# Reading a minibinder's interface with a SWIM-type domain protein

The target, a SWIM-type domain-containing protein from Armatimonas (possibly one domain of it): MNLDEARQLANVNERAQRLFEDGYRIRSLDGNLHLIRKQHGATYTLDRAEKSCTCPFFTKNSGRYSCKHFLGFKKLVLSQRFHLATLSARWEAEEQAATIEQVFLSASRVLSARLEVPLCLS

The starting minibinder, 68 residues long: SEREALAYAAMAIIFLIDMQPYASKKLLKKYFKKMIKAYKKYKGKPEKLMKAMSKIVKEFKEAYLEEN

In silico complex, binder last:
């Protein structure tokens, strides 16, 4: 392994650790397509077959260089399954809370209409 | 957790819906408004939200029994 390859491997490990520490979450659609985002950030699609990401960095470079999202994801899949499972659990927990909040809001709208009480949720 | 607090809040509202045949409209309005205020005040603060909803439900039950 030459010096440039060692530097790139070190960067890949750092990017995987940064994805975990920066609060990224991941959802697998299948073995190939995966979604990645920060809690309140844009969602990007990772494609294992094409080795691609829909993020601005990857698209602006015409796919010439892998982005931090794909490099970090690749490391997680290959050798850090526990961290990948943690990022997936984060996504699912947010989805569950949002679903339950819609139940609260729907029930509140029903009761608001029946009691003729204006509902201001903002 | 946020999920647990929101589940409790949803169940509190559903409880008021289920009490419609028994509790007066005035009483239901009073406690519904309290629940909405608590949700708005403590959204994102799961321990405080759950505690507030639990107190409101307890107060509603006590008020209902005094009137019935």
């Amino acid at each position: 392994m030459n010096l440039d390859e060692a530097r790139q491997l070190a960067n890949v490990n750092e990017r995987a650790q940064r994805l975990f520490e920066d609060g990224y979450r991941i959802r697998s659609l299948d073995g190939n397509l995966h979604l990645i985002r920060k809690q309140h950030g844009a969602t990007y699609t990772l494609d294992r077959a094409e080795k691609s990401c829909t993020c601005p960095f990857f698209t602006k470079n015409s796919g010439r260089y892998s982005c931090k999202h794909f490099l970090g994801f690749k490391k997680l899949v290959l050798s850090q399954r526990f961290h990948l499972a943690t990022l997936s659990a984060r996504w699912e927990a947010e989805e569950q809370a949002a679903t339950i909040e819609q139940v609260f809001l729907s029930a509140s709208r029903v009761l608001s209409a029946r009691l003729e009480v204006p509902l201001c949720l903002s | 957790s946020e999920r647990e607090a929101l589940a409790y809040a949803a169940m509190a509202i559903i409880f008021l819906i289920d009490m419609q045949p028994y509790a007066s409209k005035k009483l239901l309005k009073k406690y519904f408004k309290k629940m909405i205020k608590a949700y708005k005040k403590y959204k994102g603060k799961p321990e405080k939200l759950m505690k507030a909803m639990s107190k409101i439900v307890k107060e509603f039950k006590e008020a209902y029994l005094e009137e019935n």

At the start, binder helices 1 and 2 cover a largely hydrophobic site: target F104, A107, L111 and L115 along a helix, then V117, L119 and L121 in a loop. Target E101 and E116 supply salt bridges.

Every structure and effect here comes from a computer prediction, not a measurement. Each mutant is compared with the parent, the best design so far. Edited residues belong to the binder, and the partners they touch belong to the target.

## I13L + L16F

In helix 1, I13 rests against target F104 and A107, and L16 against L111. How would you characterise binding after I13L + L16F?

Predicted binding is about unchanged, and the parent stays. L13 adds S108 and L111 to its partners, while F16 only grazes L111, so gain and loss may cancel.

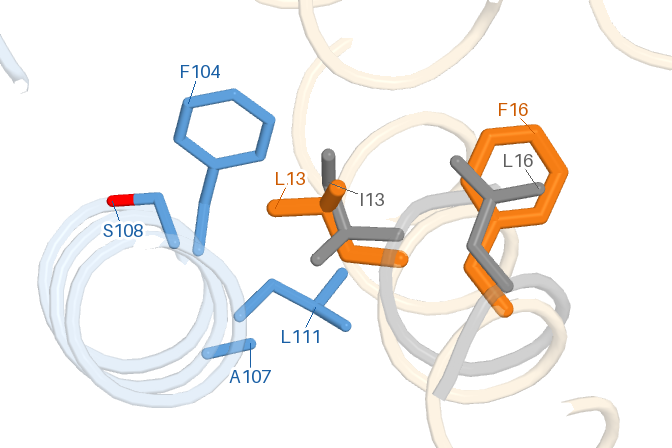
I13L + L16F beside F104, A107, S108 and L111, with old side chains gray, new ones orange and target residues blue. Dashes in these pictures mark polar contacts in a single prediction; the description keeps to bonds found in a majority of the models.

## L6M + A9M

Also in helix 1, L6 meets target A97 and E101, and A9 meets F104. What does L6M + A9M do to binding strength?

Predicted strength increases, and this mutant becomes the parent. Both methionines lie against F104, and M6 keeps E101. Binder A10 gains I100 and M11 gains F82 and A85, though R3 and Q20 lose contacts. The flexible hydrophobic pair plausibly encloses the F104 ring more fully.

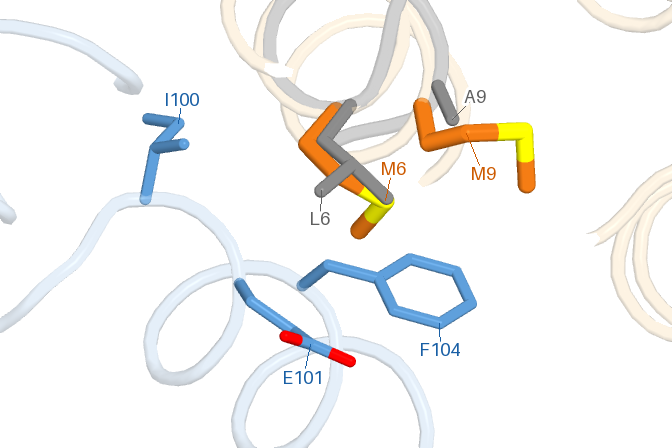
L6M + A9M beside target I100, E101 and F104.

## Y64F + E66K

In the new parent's helix 3, Y64 touches target K74 and L78, with a backbone hydrogen bond to K74. E66 has no steady partner. Which binds more tightly, Y64F + E66K or the parent?

The parent is predicted to, by far. The mutant cannot be placed reliably, so contacts offer no explanation. Reversing a charge near target K74 might contribute.

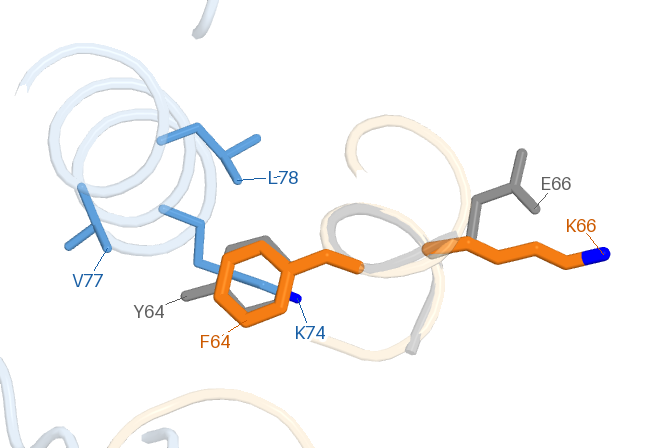
Y64F + E66K with target K74, V77 and L78.

## A7S + F60L

A7 in helix 1 just brushes target I100, as F60 in helix 3 does L78. How does A7S + F60L fare?

It fares far worse in the prediction, with no dependable binding arrangement. Such light contacts hardly explain that. Perhaps F60 helps hold the binder's own helices together.

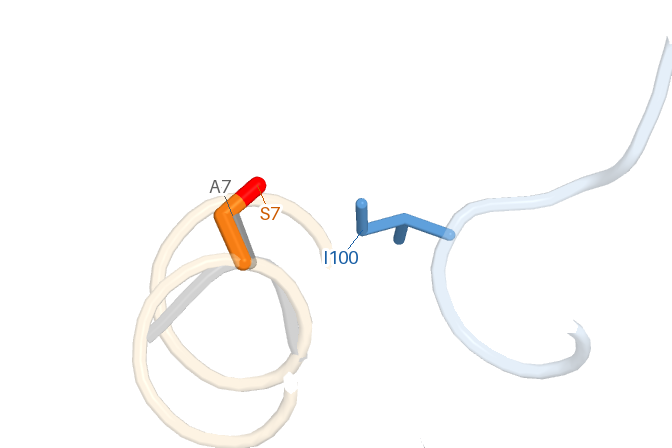
A7S with target I100.

## I17V + Y22F

I17 in helix 1 contacts target A107 and L111, and Y22 in the following loop contacts R48, V77 and R81. What becomes of binding with I17V + Y22F?

Predicted binding is severely impaired. V17 keeps only L111, F22 has no steady partner, and binder I14 loses S88 and A89. Either the shorter side chain or the missing hydroxyl could unseat this region.

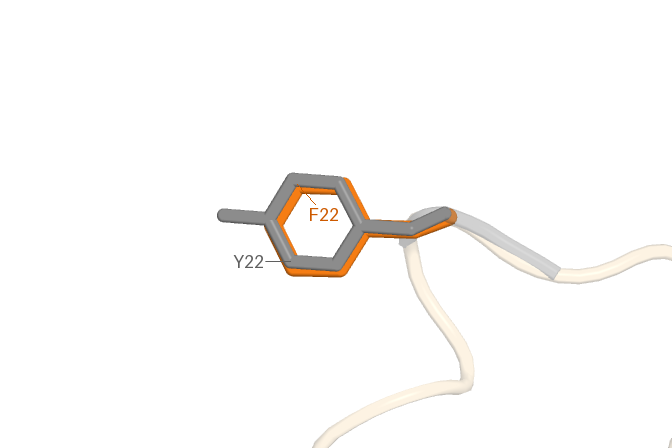
A close view of Y22F.

## Y8L + I14L + K43E

In helix 1, Y8 grazes target F82, and I14 sits against A85, S88 and A89. Loop residue K43 skims E101. How does Y8L + I14L + K43E affect binding strength?

Computed strength falls sharply. L8 and E43 hold no steady contacts, and L14 moves to A107. Leucine may fit the original patch poorly, and target E101 may repel E43.

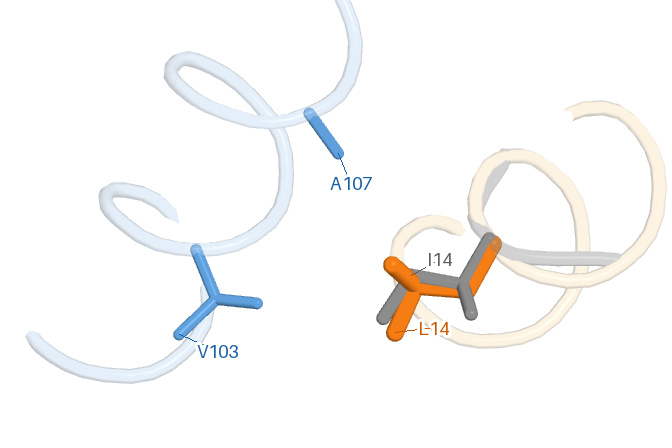
I14L with target V103 and A107.

## A10L + L28I + K61E

A10 in helix 1 nestles among target I100, V103 and F104. L28 in helix 2 touches L115, and K61 in helix 3 touches L78 and F82. Is A10L + L28I + K61E or the parent the tighter binder?

The parent, by a wide predicted margin. L10 trades I100 for A89, I28 keeps L115, and E61 keeps only L78. Binder I13 and I17 also lose contacts, suggesting that bulk at position 10 displaces helix 1.

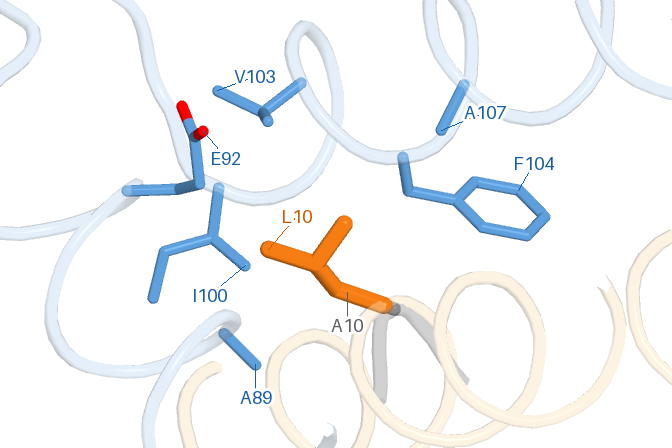
A10L among target A89, I100, V103 and F104.

## D18R + K40R + E67L

D18 in helix 1 lightly touches target R81 and A85. K40 in helix 2 lies on C120 and L121 and hydrogen-bonds to the backbone of C120 and S122. Loop residue E67 has a backbone hydrogen bond to K74. How does D18R + K40R + E67L do?

It does much worse in the model. R40 keeps all but the C120 hydrogen bond, while R18 and L67 lack steady partners. The added net positive charge may sit badly near target R81 and K74.

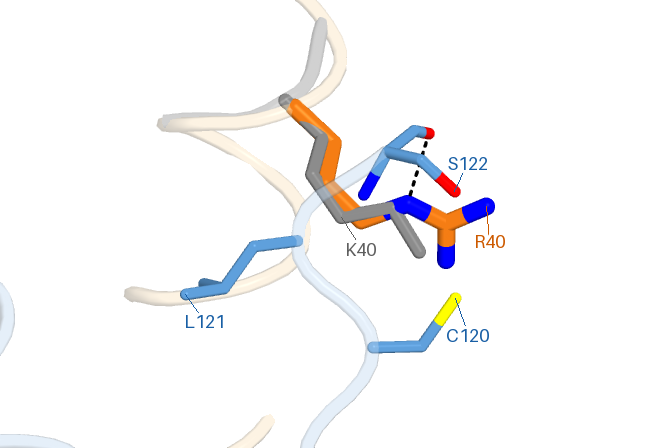
K40R beside target C120, L121 and S122.

## F32Y + Y64F

F32 in helix 2 is surrounded by target S108, L111, S112, L115 and V117, while Y64 meets K74 and L78. What is the binding outcome of F32Y + Y64F?

Binding is predicted to be badly impaired, and no reliable complex emerges. One possible cause is burying a hydroxyl in the snug site around position 32.

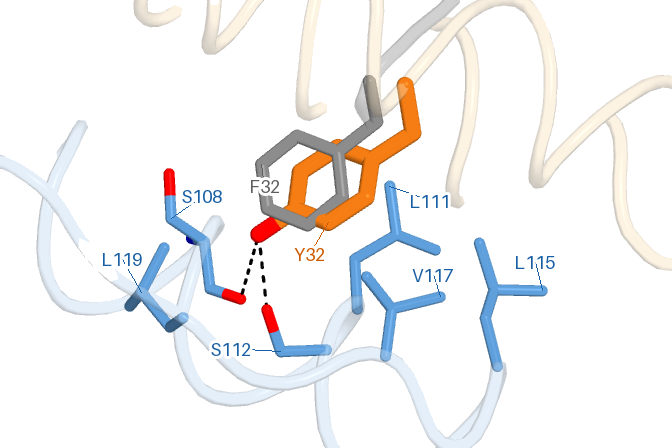
F32Y among target S108, L111, S112, L115 and V117.

## A10K + F32I + Y39K

A10 faces target I100, V103 and F104, and F32 the patch around L111 and L115. Y39 in helix 2 hydrogen-bonds to E101 and touches F104 and L121. Which way does A10K + F32I + Y39K move binding strength?

Expected strength drops steeply, and the mutant's placement is uncertain. Lysines are probably costly in these hydrophobic surroundings, and isoleucine may not fill the ring's space.

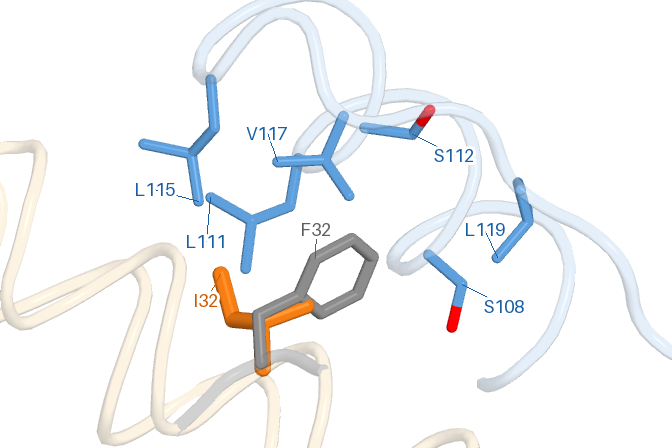
F32I with target S108, L111, S112, L115 and V117.

## M6A + M11E + K61L

M6 leans on target E101 and F104, M11 in the same helix on F82, A85 and T86, and K61 on L78 and F82. Which holds the target better, the parent or M6A + M11E + K61L?

The prediction strongly favors the parent and finds no trustworthy position for the mutant. Alanine likely uncovers part of F104, while glutamate brings charge to a mostly nonpolar patch.

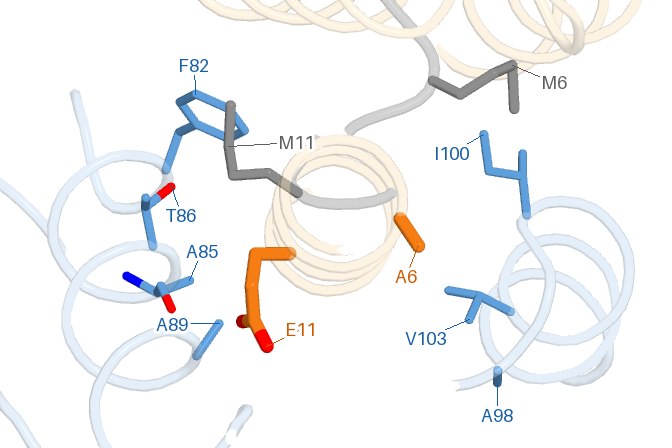
M6A + M11E with target F82, A85, T86 and I100.

## P21E + Y64Q + L65T

Loop residue P21 makes a backbone hydrogen bond to target R48. Y64 and L65 make such bonds to K74 and together cover L71, K74, K75 and L78. How does P21E + Y64Q + L65T fare?

Far worse, as modelled. None of the new residues keeps a steady contact. The end of helix 3 seems to need hydrophobic side chains against the target's leucines and lysine stems.

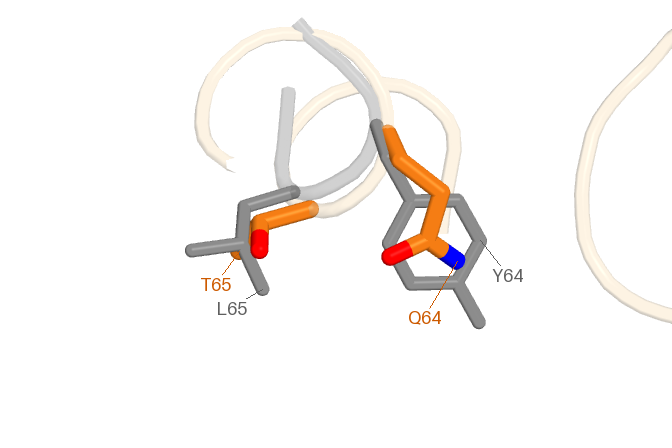
A close view of Y64Q + L65T.

## M9V + A10W + K25Q

M9 and A10 share target F104, with A10 also against I100 and V103. K25 in helix 2 touches L115 and forms a salt bridge with E116. How does binding respond to M9V + A10W + K25Q?

Computed binding is greatly impaired, with no convincing placement. Tryptophan is probably too large for position 10, though shortening M9 and removing the salt bridge may also matter.

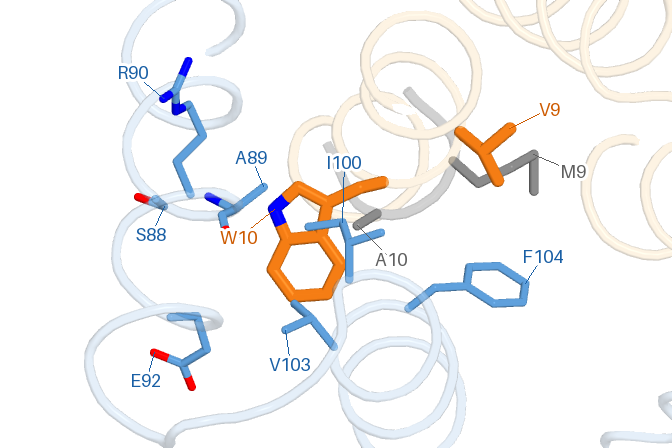
M9V + A10W with target A89, I100, V103 and F104.

## D18H + K61E + Y64F

D18 only brushes target R81 and A85, K61 lies on L78 and F82, and Y64 on K74 and L78. What is the impact of D18H + K61E + Y64F on binding strength?

Predicted strength increases, and all three edits pass into the new parent. H18 settles against R81, L84 and A85, E61 keeps L78, and F64 preserves the tyrosine's contacts. Binder Y22 leaves target R48 and hydrogen-bonds to S28.

Histidine's fuller packing is a plausible reason, although it is not isolated. K61E and Y64F both appear in earlier losing mutants, a reminder that a group's result does not describe each member.

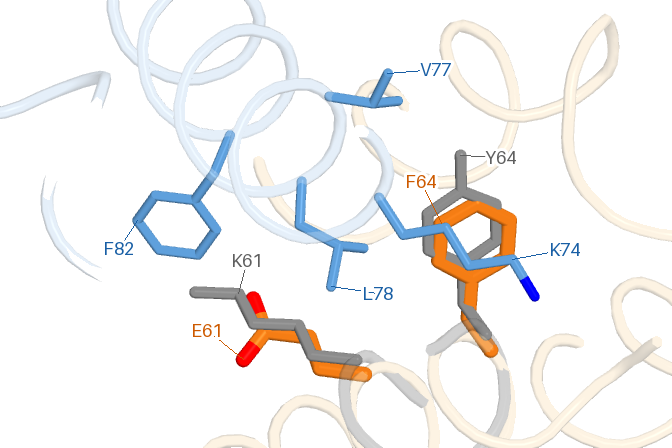
K61E + Y64F beside target K74, V77, L78 and F82.

## Y22F + E61L

Y22 now hydrogen-bonds to target S28 and touches F73 and V77, while E61 touches L78. Does Y22F + E61L or the parent bind more tightly?

The parent is expected to bind much more tightly. L61 still meets L78, but F22 shifts to R48, V77 and R81, and helix 1 loses contacts. The tyrosine hydroxyl may help position the loop.

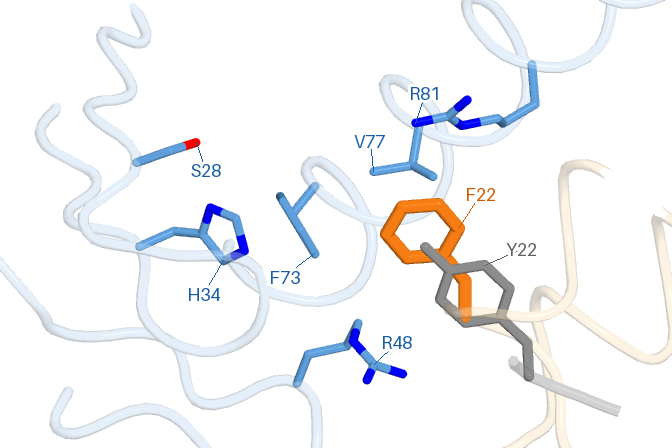
Y22F with target S28, R48, F73, V77 and R81.

## A7S + E67D

A7 rests on target I100, and E67 has its backbone hydrogen bond to K74. How does A7S + E67D compare?

It fares about equally in the prediction, so the parent stays. Both contacts survive, probably because serine is small and a backbone bond depends little on the side chain. This casts suspicion on F60L in the earlier A7S mutant, though the parent differs.

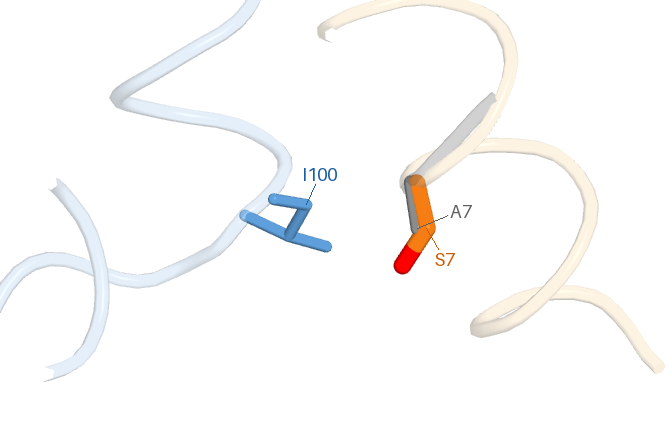
A7S beside target I100.

## A10M + Y22M + I36L

A10 contacts target I100, V103 and F104, and Y22 contacts S28, F73 and V77. I36 in helix 2 spans F104, L119 and L121. What happens to binding with A10M + Y22M + I36L?

Modelled binding is heavily impaired. M10 additionally reaches A89 and E92, M22 exchanges S28 for R48, and L36 keeps only L119. Crowding at position 10, the lost hydrogen bond and thinner packing could each contribute.

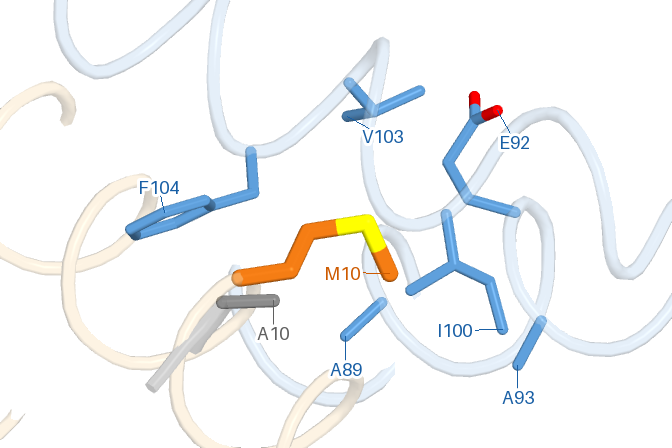
A10M among target A89, E92, I100, V103 and F104.

## The design and its target

The best design carries L6M + A9M + D18H + K61E + Y64F. It is predicted to bind far better than the start, with a confidently modelled interface.

Its sequence: SEREAMAYMAMAIIFLIHMQPYASKKLLKKYFKKMIKAYKKYKGKPEKLMKAMSKIVKEFEEAFLEEN

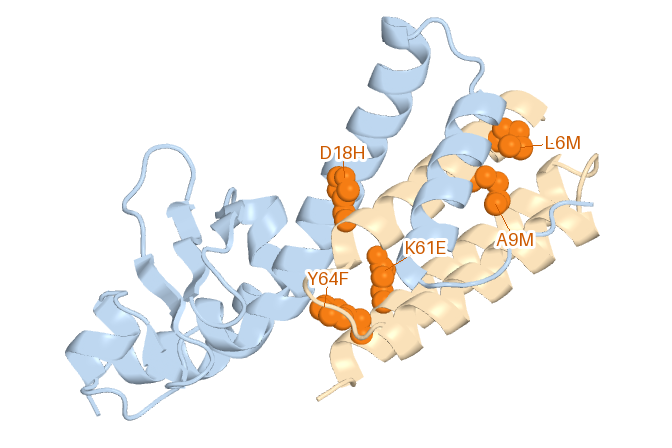
The final complex, with the target pale blue, the binder pale orange and side chains that differ from the start as orange spheres.

The predictions favor broad hydrophobic coverage. Binder M6 and M9 flank target F104, I13 and I17 cover A107 and L111, and F32, I36 and Y39 extend the packing to the loop from V117 to L121. Binder M11, I14 and H18 cover the target from R81 to A89, while F64 and L65 supply large nonpolar groups beside K74 and L78.

At the edges, the favored design keeps polar links: binder Y22 to target S28, K25 to E116, and K40 to the C120 backbone. Conservative changes at binder positions 7, 13, 16 and 67 appear tolerable.

Because the edits come in groups, the cautions are inferences. Every mutant that enlarges binder A10 or replaces Y22 or F32 is predicted to be far worse. The predictions therefore favor a small residue at 10, tyrosine at 22 and phenylalanine at 32, and they discourage charged or polar replacements at packing positions such as 11, 39, 64 and 65.